Engineer: The binder covers a patch of loops and a short helical stretch on a (2Fe-2S) ferredoxin domain-containing protein from Actinomycetes.

The target: MTSRITVCRGCCCGTERKHPEVDHDHQLRVLREKLADVRVADCLDACEVSNVVVVQPSRAARTAGAKPVWVGSVLDDDAVRGVIDWVGAGGPGLAAPPPAVSARIVPAPSPKKT

The starting minibinder, 85 residues long: SRLRRRASKLIFKTLREAKKLNRGNKGFKKDIKRLIRRAREYLALGAVIVVVNQGMYLFRKHKVKGAKKFTRLLKKAKKIWLAAN

The predicted pose of the binder on its target:
Amino acid sequence: MTSRITVCRGCCCGTERKHPEVDHDHQLRVLREKLADVRVADCLDACEVSNVVVVQPSRAARTAGAKPVWVGSVLDDDAVRGVIDWVGAGGPGLAAPPPAVSARIVPAPSPKKT
Amino acid sequence: SRLRRRASKLIFKTLREAKKLNRGNKGFKKDIKRLIRRAREYLALGAVIVVVNQGMYLFRKHKVKGAKKFTRLLKKAKKIWLAAN
């Protein structure tokens, strides 16, 4: 029905070591509070572009050809709000990503690792 | 966009100068070469924030010479890029 997001929390994503300036637990709480369908994955093999959120298209958009979108550098409130707003507007295939998201879209990593 | 092209030039100049000043740092040399290569693809997609953040991270990770200056220049390039509506 709606876009699902998958939040990477493992390896480099969500760590004080790499991103000491980010309150990673707060970031996840806000995403879960504002969005209905949030998954947490251990490692998405995207440490180079941490923190990563994958935005899945809704079922209808996926059927029409939309693909998951990988959003990197989710390291501030603008990124989090952008993801929330984009999902609320319909997500990939149904709405254009807001500027805060479009400036963070990266290629998906190799499909051999999850 | 003229502003995005200017921002891209500043980004690559900054990354290349950081590489040159720190050529004795083998870990940084490996990582920054990869970033310079990947940055072409990222910027073609419009992902300026990813490139800037990765550069600043590598400067911190490897304790590179000139990190303060290069970070300032990357932040400037980000502002120029984002101002280009």
């Amino acid at each position: 029905m709606t876009s699902r997001i998958t939040v990477c929390r493992g390896c480099c994503c969500g760590t004080e070591r790499k991103h000491p300036e980010v309150d990673h637990d707060h970031q996840l709480r806000v995403l879960r509070e504002k969005l209905a369908d949030v998954r947490v994955a251990d490692c998405l093999d995207a440490c180079e572009v941490s923190n990563v959120v994958v935005v899945q298209p809704s079922r209808a958009a996926r059927t029409a050809g939309a693909k998951p979108v990988w959003v990197g550098s989710v390291l501030d409130d603008d990124a989090v709000r952008g993801v929330i707003d984009w999902v609320g507007a319909g997500g990939p295939g149904l709405a254009a990503p807001p500027p805060a998201v479009s400036a963070r879209i990266v290629p998906a990593p190799s499909p051999k690792k999850t | 966009s003229r502003l995005r092209r200017r921002a891209s030039k500043l980004i690559f100049k900054t990354l290349r100068e950081a590489k040159k000043l720190n050529r004795g740092n083998k870990g940084f040399k490996k990582d920054i070469k990869r970033l310079i290569r990947r940055a072409r693809e990222y910027l073609a997609l419009g992902a300026v924030i990813v490139v800037v953040n990765q550069g600043m991270y590598l400067f911190r990770k490897h304790k590179v010479k000139g990190a303060k200056k290069f970070t300032r220049l990357l932040k400037k390039a980000k502002k120029i890029w984002l101002a280009a509506n």

Analyst: Its second and third helices supply most of the contacts. Every structure and change in binding we discuss is computed, not measured.

Engineer: Does Q54E, in helix 3, favour binding or disfavour it?

Analyst: Favours it, by prediction. Glutamine hydrogen-bonds to the backbone of target E48, whereas glutamate rests against that residue and forms a salt bridge with target K18. The new charge pair probably outweighs both the lost bond and binder R34's lost packing on target E48. This mutant becomes the working design.

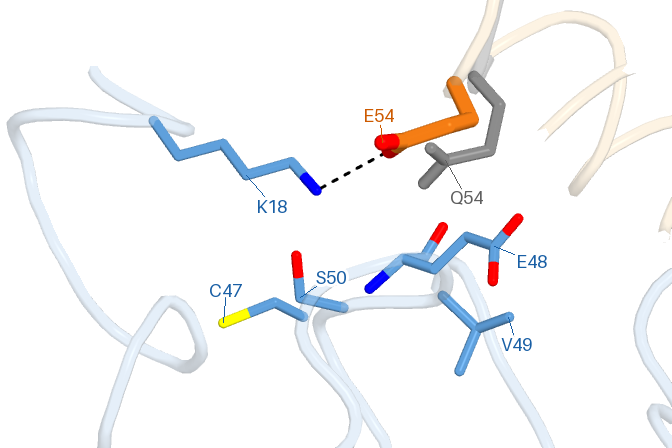
Q54E near target K18 and E48, with the old side chain gray, the new one orange and target residues blue. In every panel, a dashed line is a polar contact in that particular model; the text follows the consensus of the predictions, so the two can differ.

Engineer: Would L45K, in helix 2, count as affinity-maturing?

Analyst: No, predicted affinity stays about flat. Lysine lies against target V106 and P107 as leucine does, its long carbon chain presumably standing in for leucine's. The working design keeps leucine.

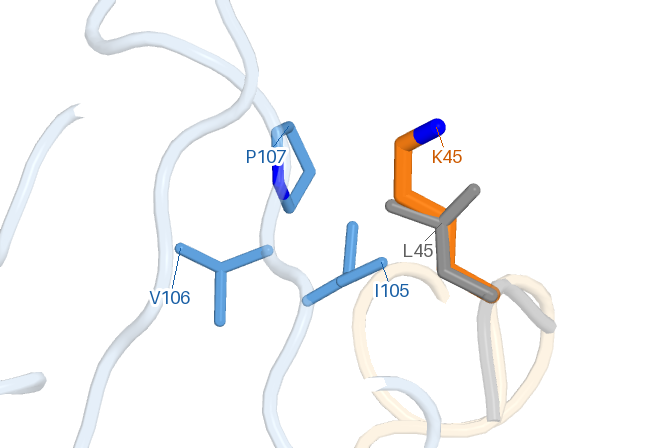
L45K beside target I105, V106 and P107.

Engineer: With N53K in helix 3, is the binder stronger or weaker?

Analyst: Much weaker, as modelled. Asparagine only grazes target S73 and L75. The lysine mutant cannot be placed reliably, so contacts offer no explanation.

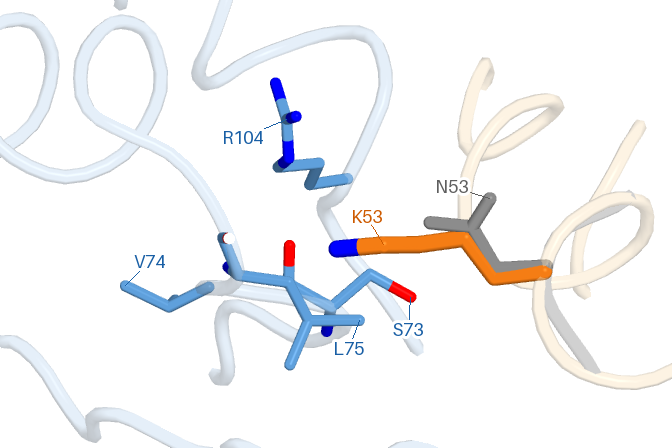
N53K laid onto the working design's pose, near target S73, L75 and R104.

Engineer: Does N53I bind less well than the working design?

Analyst: Yes, it is predicted to bind far less well. Isoleucine settles against target L75, but binder Y42 loses contact with target V106. A branched, nonpolar side chain here may disturb the fit nearby, and asparagine stays.

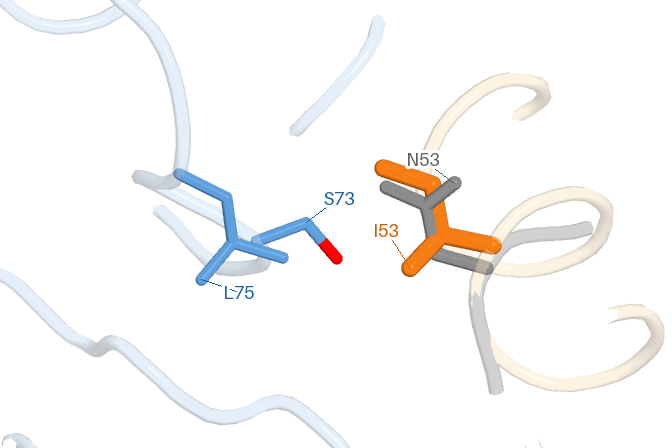
N53I beside target S73 and L75.

Engineer: Which way does binding move with L82F, in helix 4?

Analyst: Downward, in the prediction. Leucine just brushes target A103 and phenylalanine makes fuller contact, but binder R38 stops packing against target E48. The larger ring may nudge the binder out of position, and it is not kept.

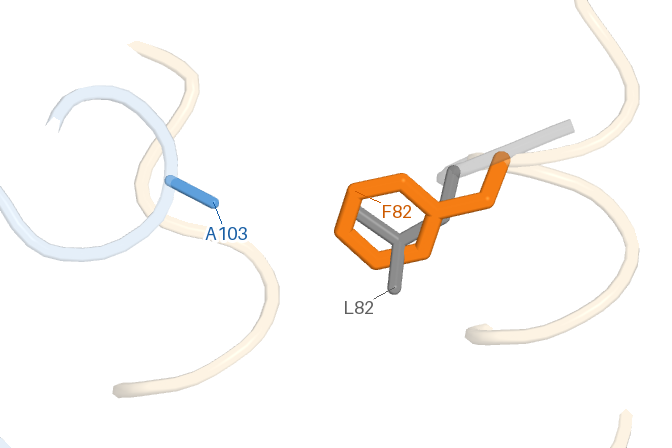
L82F beside target A103.

Engineer: Is V50R, in helix 3, favourable for binding?

Analyst: It is predicted to be strongly unfavourable. Valine nestles among target V49, G72, R104 and V106. The mutant has no dependable pose, though a long, charged side chain plausibly cannot fit that space.

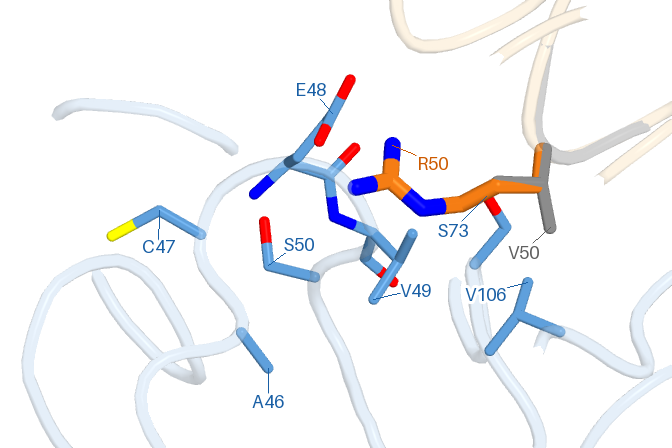
V50R laid onto the working design's pose, near target E48, V49, S73 and V106.

Engineer: Does Y42W, in helix 2, mature affinity?

Analyst: No, it erodes computed affinity. Tyrosine hydrogen-bonds to target E48 and lies against target E48, V49, V106 and P107. Tryptophan loses the bond and the V106 contact, while binder A47 comes away from target R104. Tyrosine's smaller, hydroxyl-tipped ring seems better suited to this partly polar surface, and it remains.

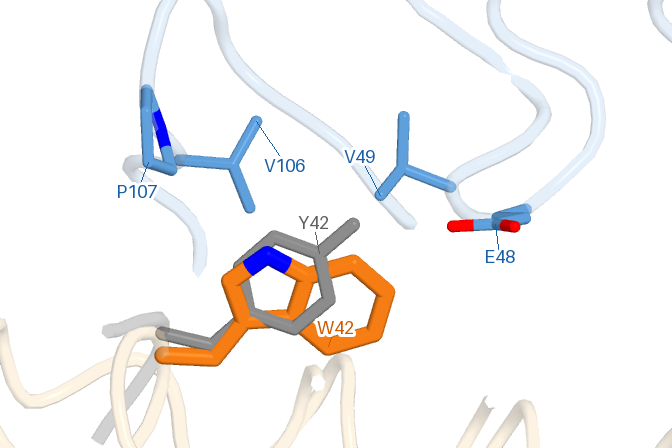
Y42W among target E48, V49, V106 and P107.

Engineer: Would R34V in helix 2, together with Y57E in helix 3, give a stronger or weaker binder?

Analyst: A far weaker one is predicted. Valine gives up arginine's salt bridge to target E48 and finds no lasting contact. Glutamate at 57 touches target K18, as tyrosine does, without gaining a salt bridge. The lost charge pair is a plausible cause, but the two mutations cannot be separated.

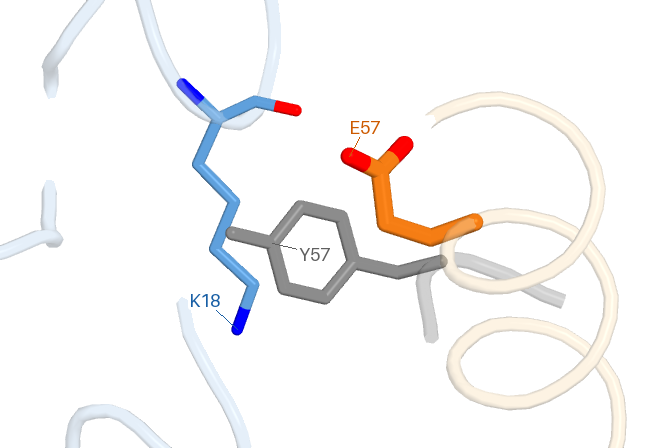
Y57E beside target K18.

Engineer: Does E54K bind less well than the working design?

Analyst: Yes, far less well by prediction. Glutamate pairs with target K18, and lysine would bring a positive charge to another positive charge. That repulsion is an inference, since the mutant's placement is uncertain.

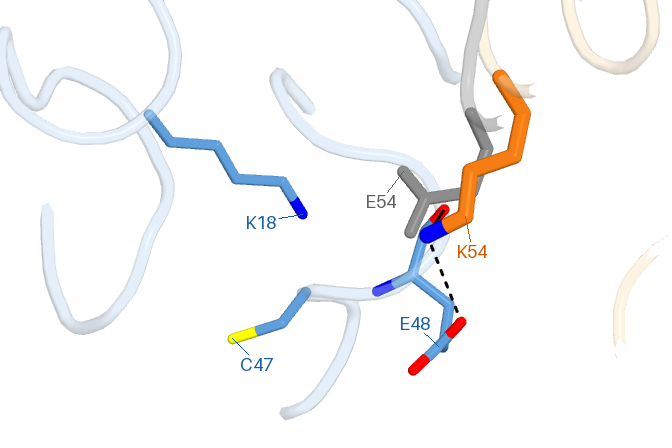
E54K near target K18, C47 and E48.

Engineer: In which direction does L45F take binding?

Analyst: Upward: modelled binding improves. Phenylalanine keeps leucine's contacts with target V106 and P107 and also reaches target I105. The broad ring probably covers more of this nonpolar loop. L45F joins Q54E in the working design.

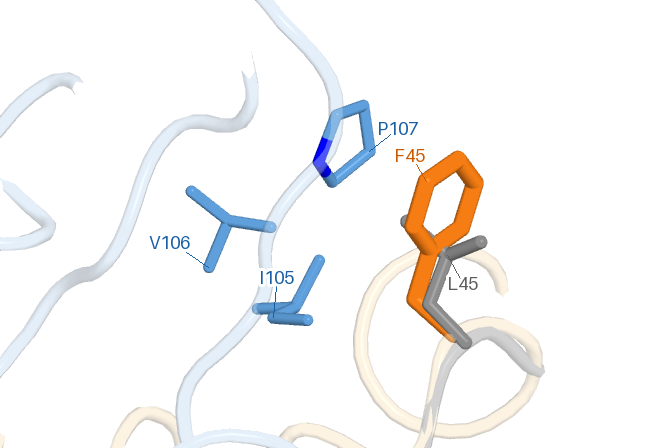
L45F against target I105, V106 and P107.

Engineer: Does V50I help binding or hinder it?

Analyst: It is expected to hinder it greatly. Isoleucine retains target G72, R104 and V106 but trades target V49 for S73, and binder V48 loses its backbone hydrogen bond to target A103. Taken with arginine, this suggests that the site lacks room for even one extra carbon. Valine stays.

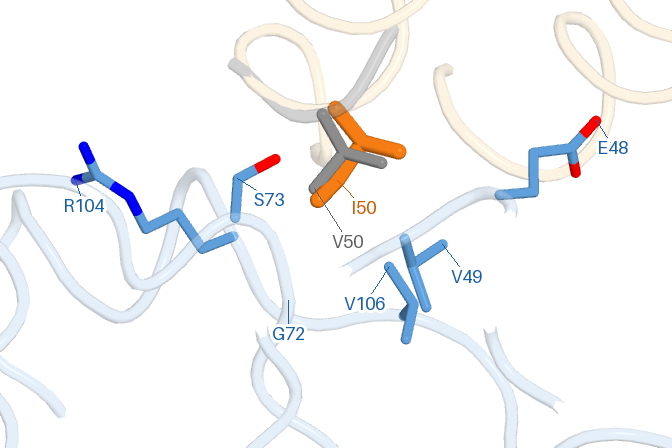
V50I among target V49, G72, S73, R104 and V106.

Engineer: Would E41R in helix 2, with A47G in the following loop, mature affinity?

Analyst: Yes, predicted affinity rises greatly. Arginine rests on target P107, as glutamate does. Glycine exchanges alanine's packing on target R104 for a backbone-to-backbone hydrogen bond with target I105, and binder N53 gains a hydrogen bond to target S73. Glycine's flexibility may let the backbones meet, but neither mutation is tested alone. Both enter the working design.

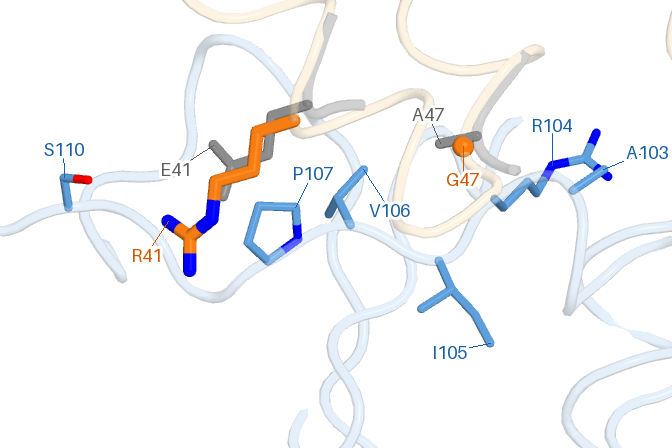
A47G and E41R near target R104, I105 and P107.

Engineer: Is the binder stronger or weaker with F45H and E54Q?

Analyst: Neither; predicted binding is comparable. Histidine's ring touches target I105, V106 and P107, like phenylalanine's. Glutamine replaces the salt bridge to target K18 with a hydrogen bond, but also removes a negative charge close to target E48. These effects may offset one another. The working design is unchanged.

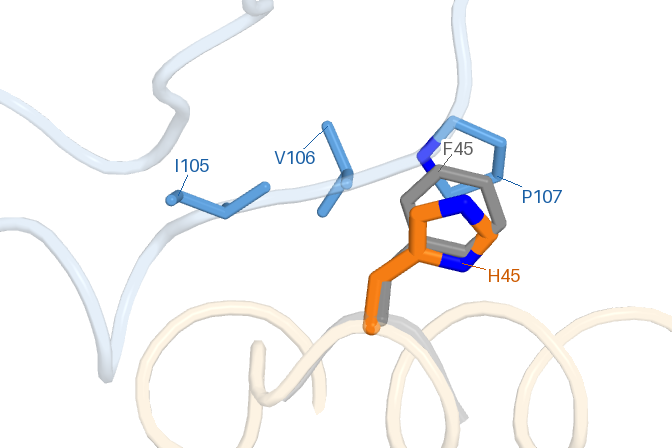
F45H against target I105, V106 and P107.

Engineer: Does the mutant with R41L and F45N bind less well than the working design?

Analyst: Yes, less well in the prediction. Leucine still meets target P107, and asparagine still meets target I105, V106 and P107, so the contacts do not explain the drop. A small amide may cover that nonpolar loop poorly, though losing arginine could also matter.

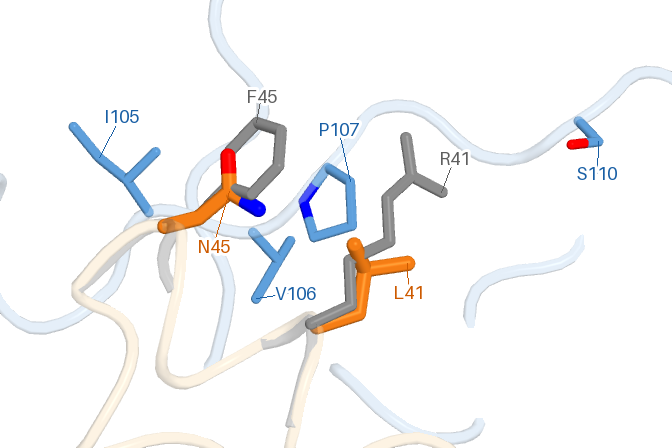
F45N and R41L near target I105, V106, P107 and S110.

Engineer: Where does binding go with V48T and N53D, both in helix 3?

Analyst: Sharply downward, as computed. Threonine keeps valine's backbone bond to target A103. Aspartate keeps the hydrogen bond to target S73 and adds packing on target S73 and L75. Binder K78 now approaches the like-charged target R104, although binder E54 is no longer close to the charge of target E48. The contacts do not clearly account for so large a loss, and either mutation could be responsible.

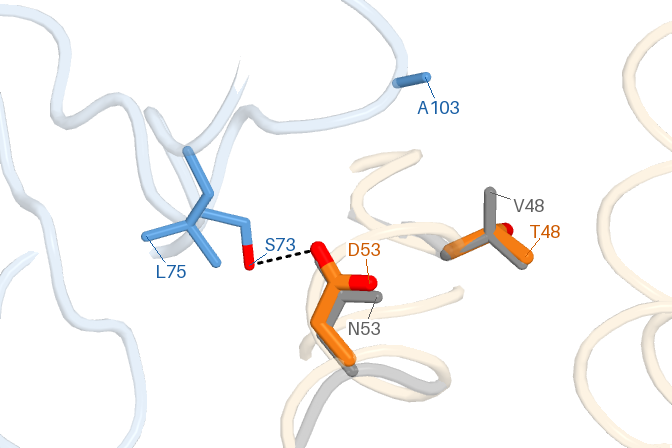
N53D and V48T near target S73, L75 and A103.

Engineer: Does E54R favour binding or disfavour it?

Analyst: Disfavours it, by prediction. Arginine still lies against target E48, but the salt bridge with target K18 gives way to neighbouring positive charges, and binder N53 loses its bond to target S73. As with lysine, repulsion is the likely reason, so glutamate stays.

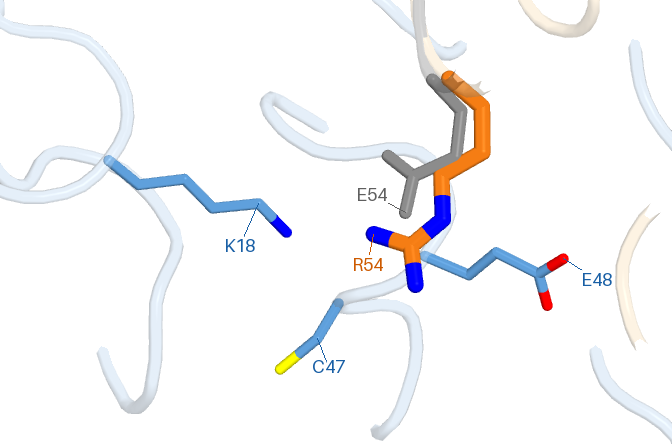
E54R near target K18, C47 and E48.

Engineer: Which design comes out best overall?

Analyst: The one carrying E41R, L45F, A47G and Q54E. It is predicted to bind far better than the start, with a confidently modelled interface.

Its sequence: SRLRRRASKLIFKTLREAKKLNRGNKGFKKDIKRLIRRARRYLAFGGVIVVVNEGMYLFRKHKVKGAKKFTRLLKKAKKIWLAAN

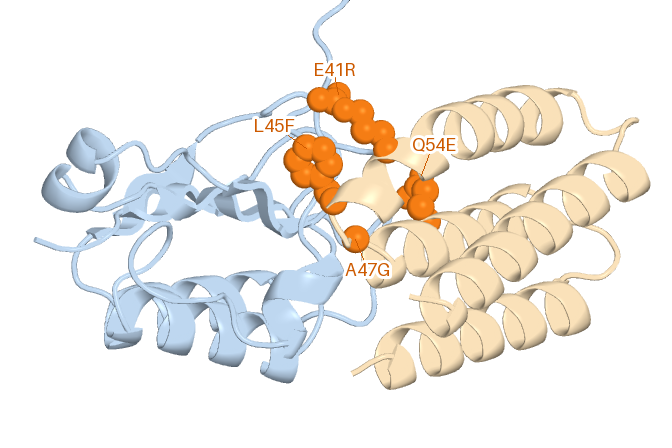
The whole final complex, with the target pale blue, the binder pale orange and side chains that differ from the start as orange spheres.

Engineer: So what does this target want from a binder?

Analyst: The predictions favour covering the target's I105 to P107 loop with a ring at binder position 45, alongside binder Y42, which also hydrogen-bonds to target E48. Binder R38 forms a salt bridge with that same glutamate. Glycine at 47 and arginine at 41 are favoured as a pair, with the binder's backbone from 47 to 49 bonding to target I105 and A103. In helix 3, they favour a compact valine at 50, asparagine at 53, and glutamate, or perhaps glutamine, at 54 to meet target K18.

They argue against positive charge at binder positions 53 and 54, isoleucine at 53, and larger side chains at 42, 50 and 82. The pairs R34V with Y57E, R41L with F45N, and V48T with N53D also fare poorly. Extra packing at one position is not favoured where it costs established contacts elsewhere.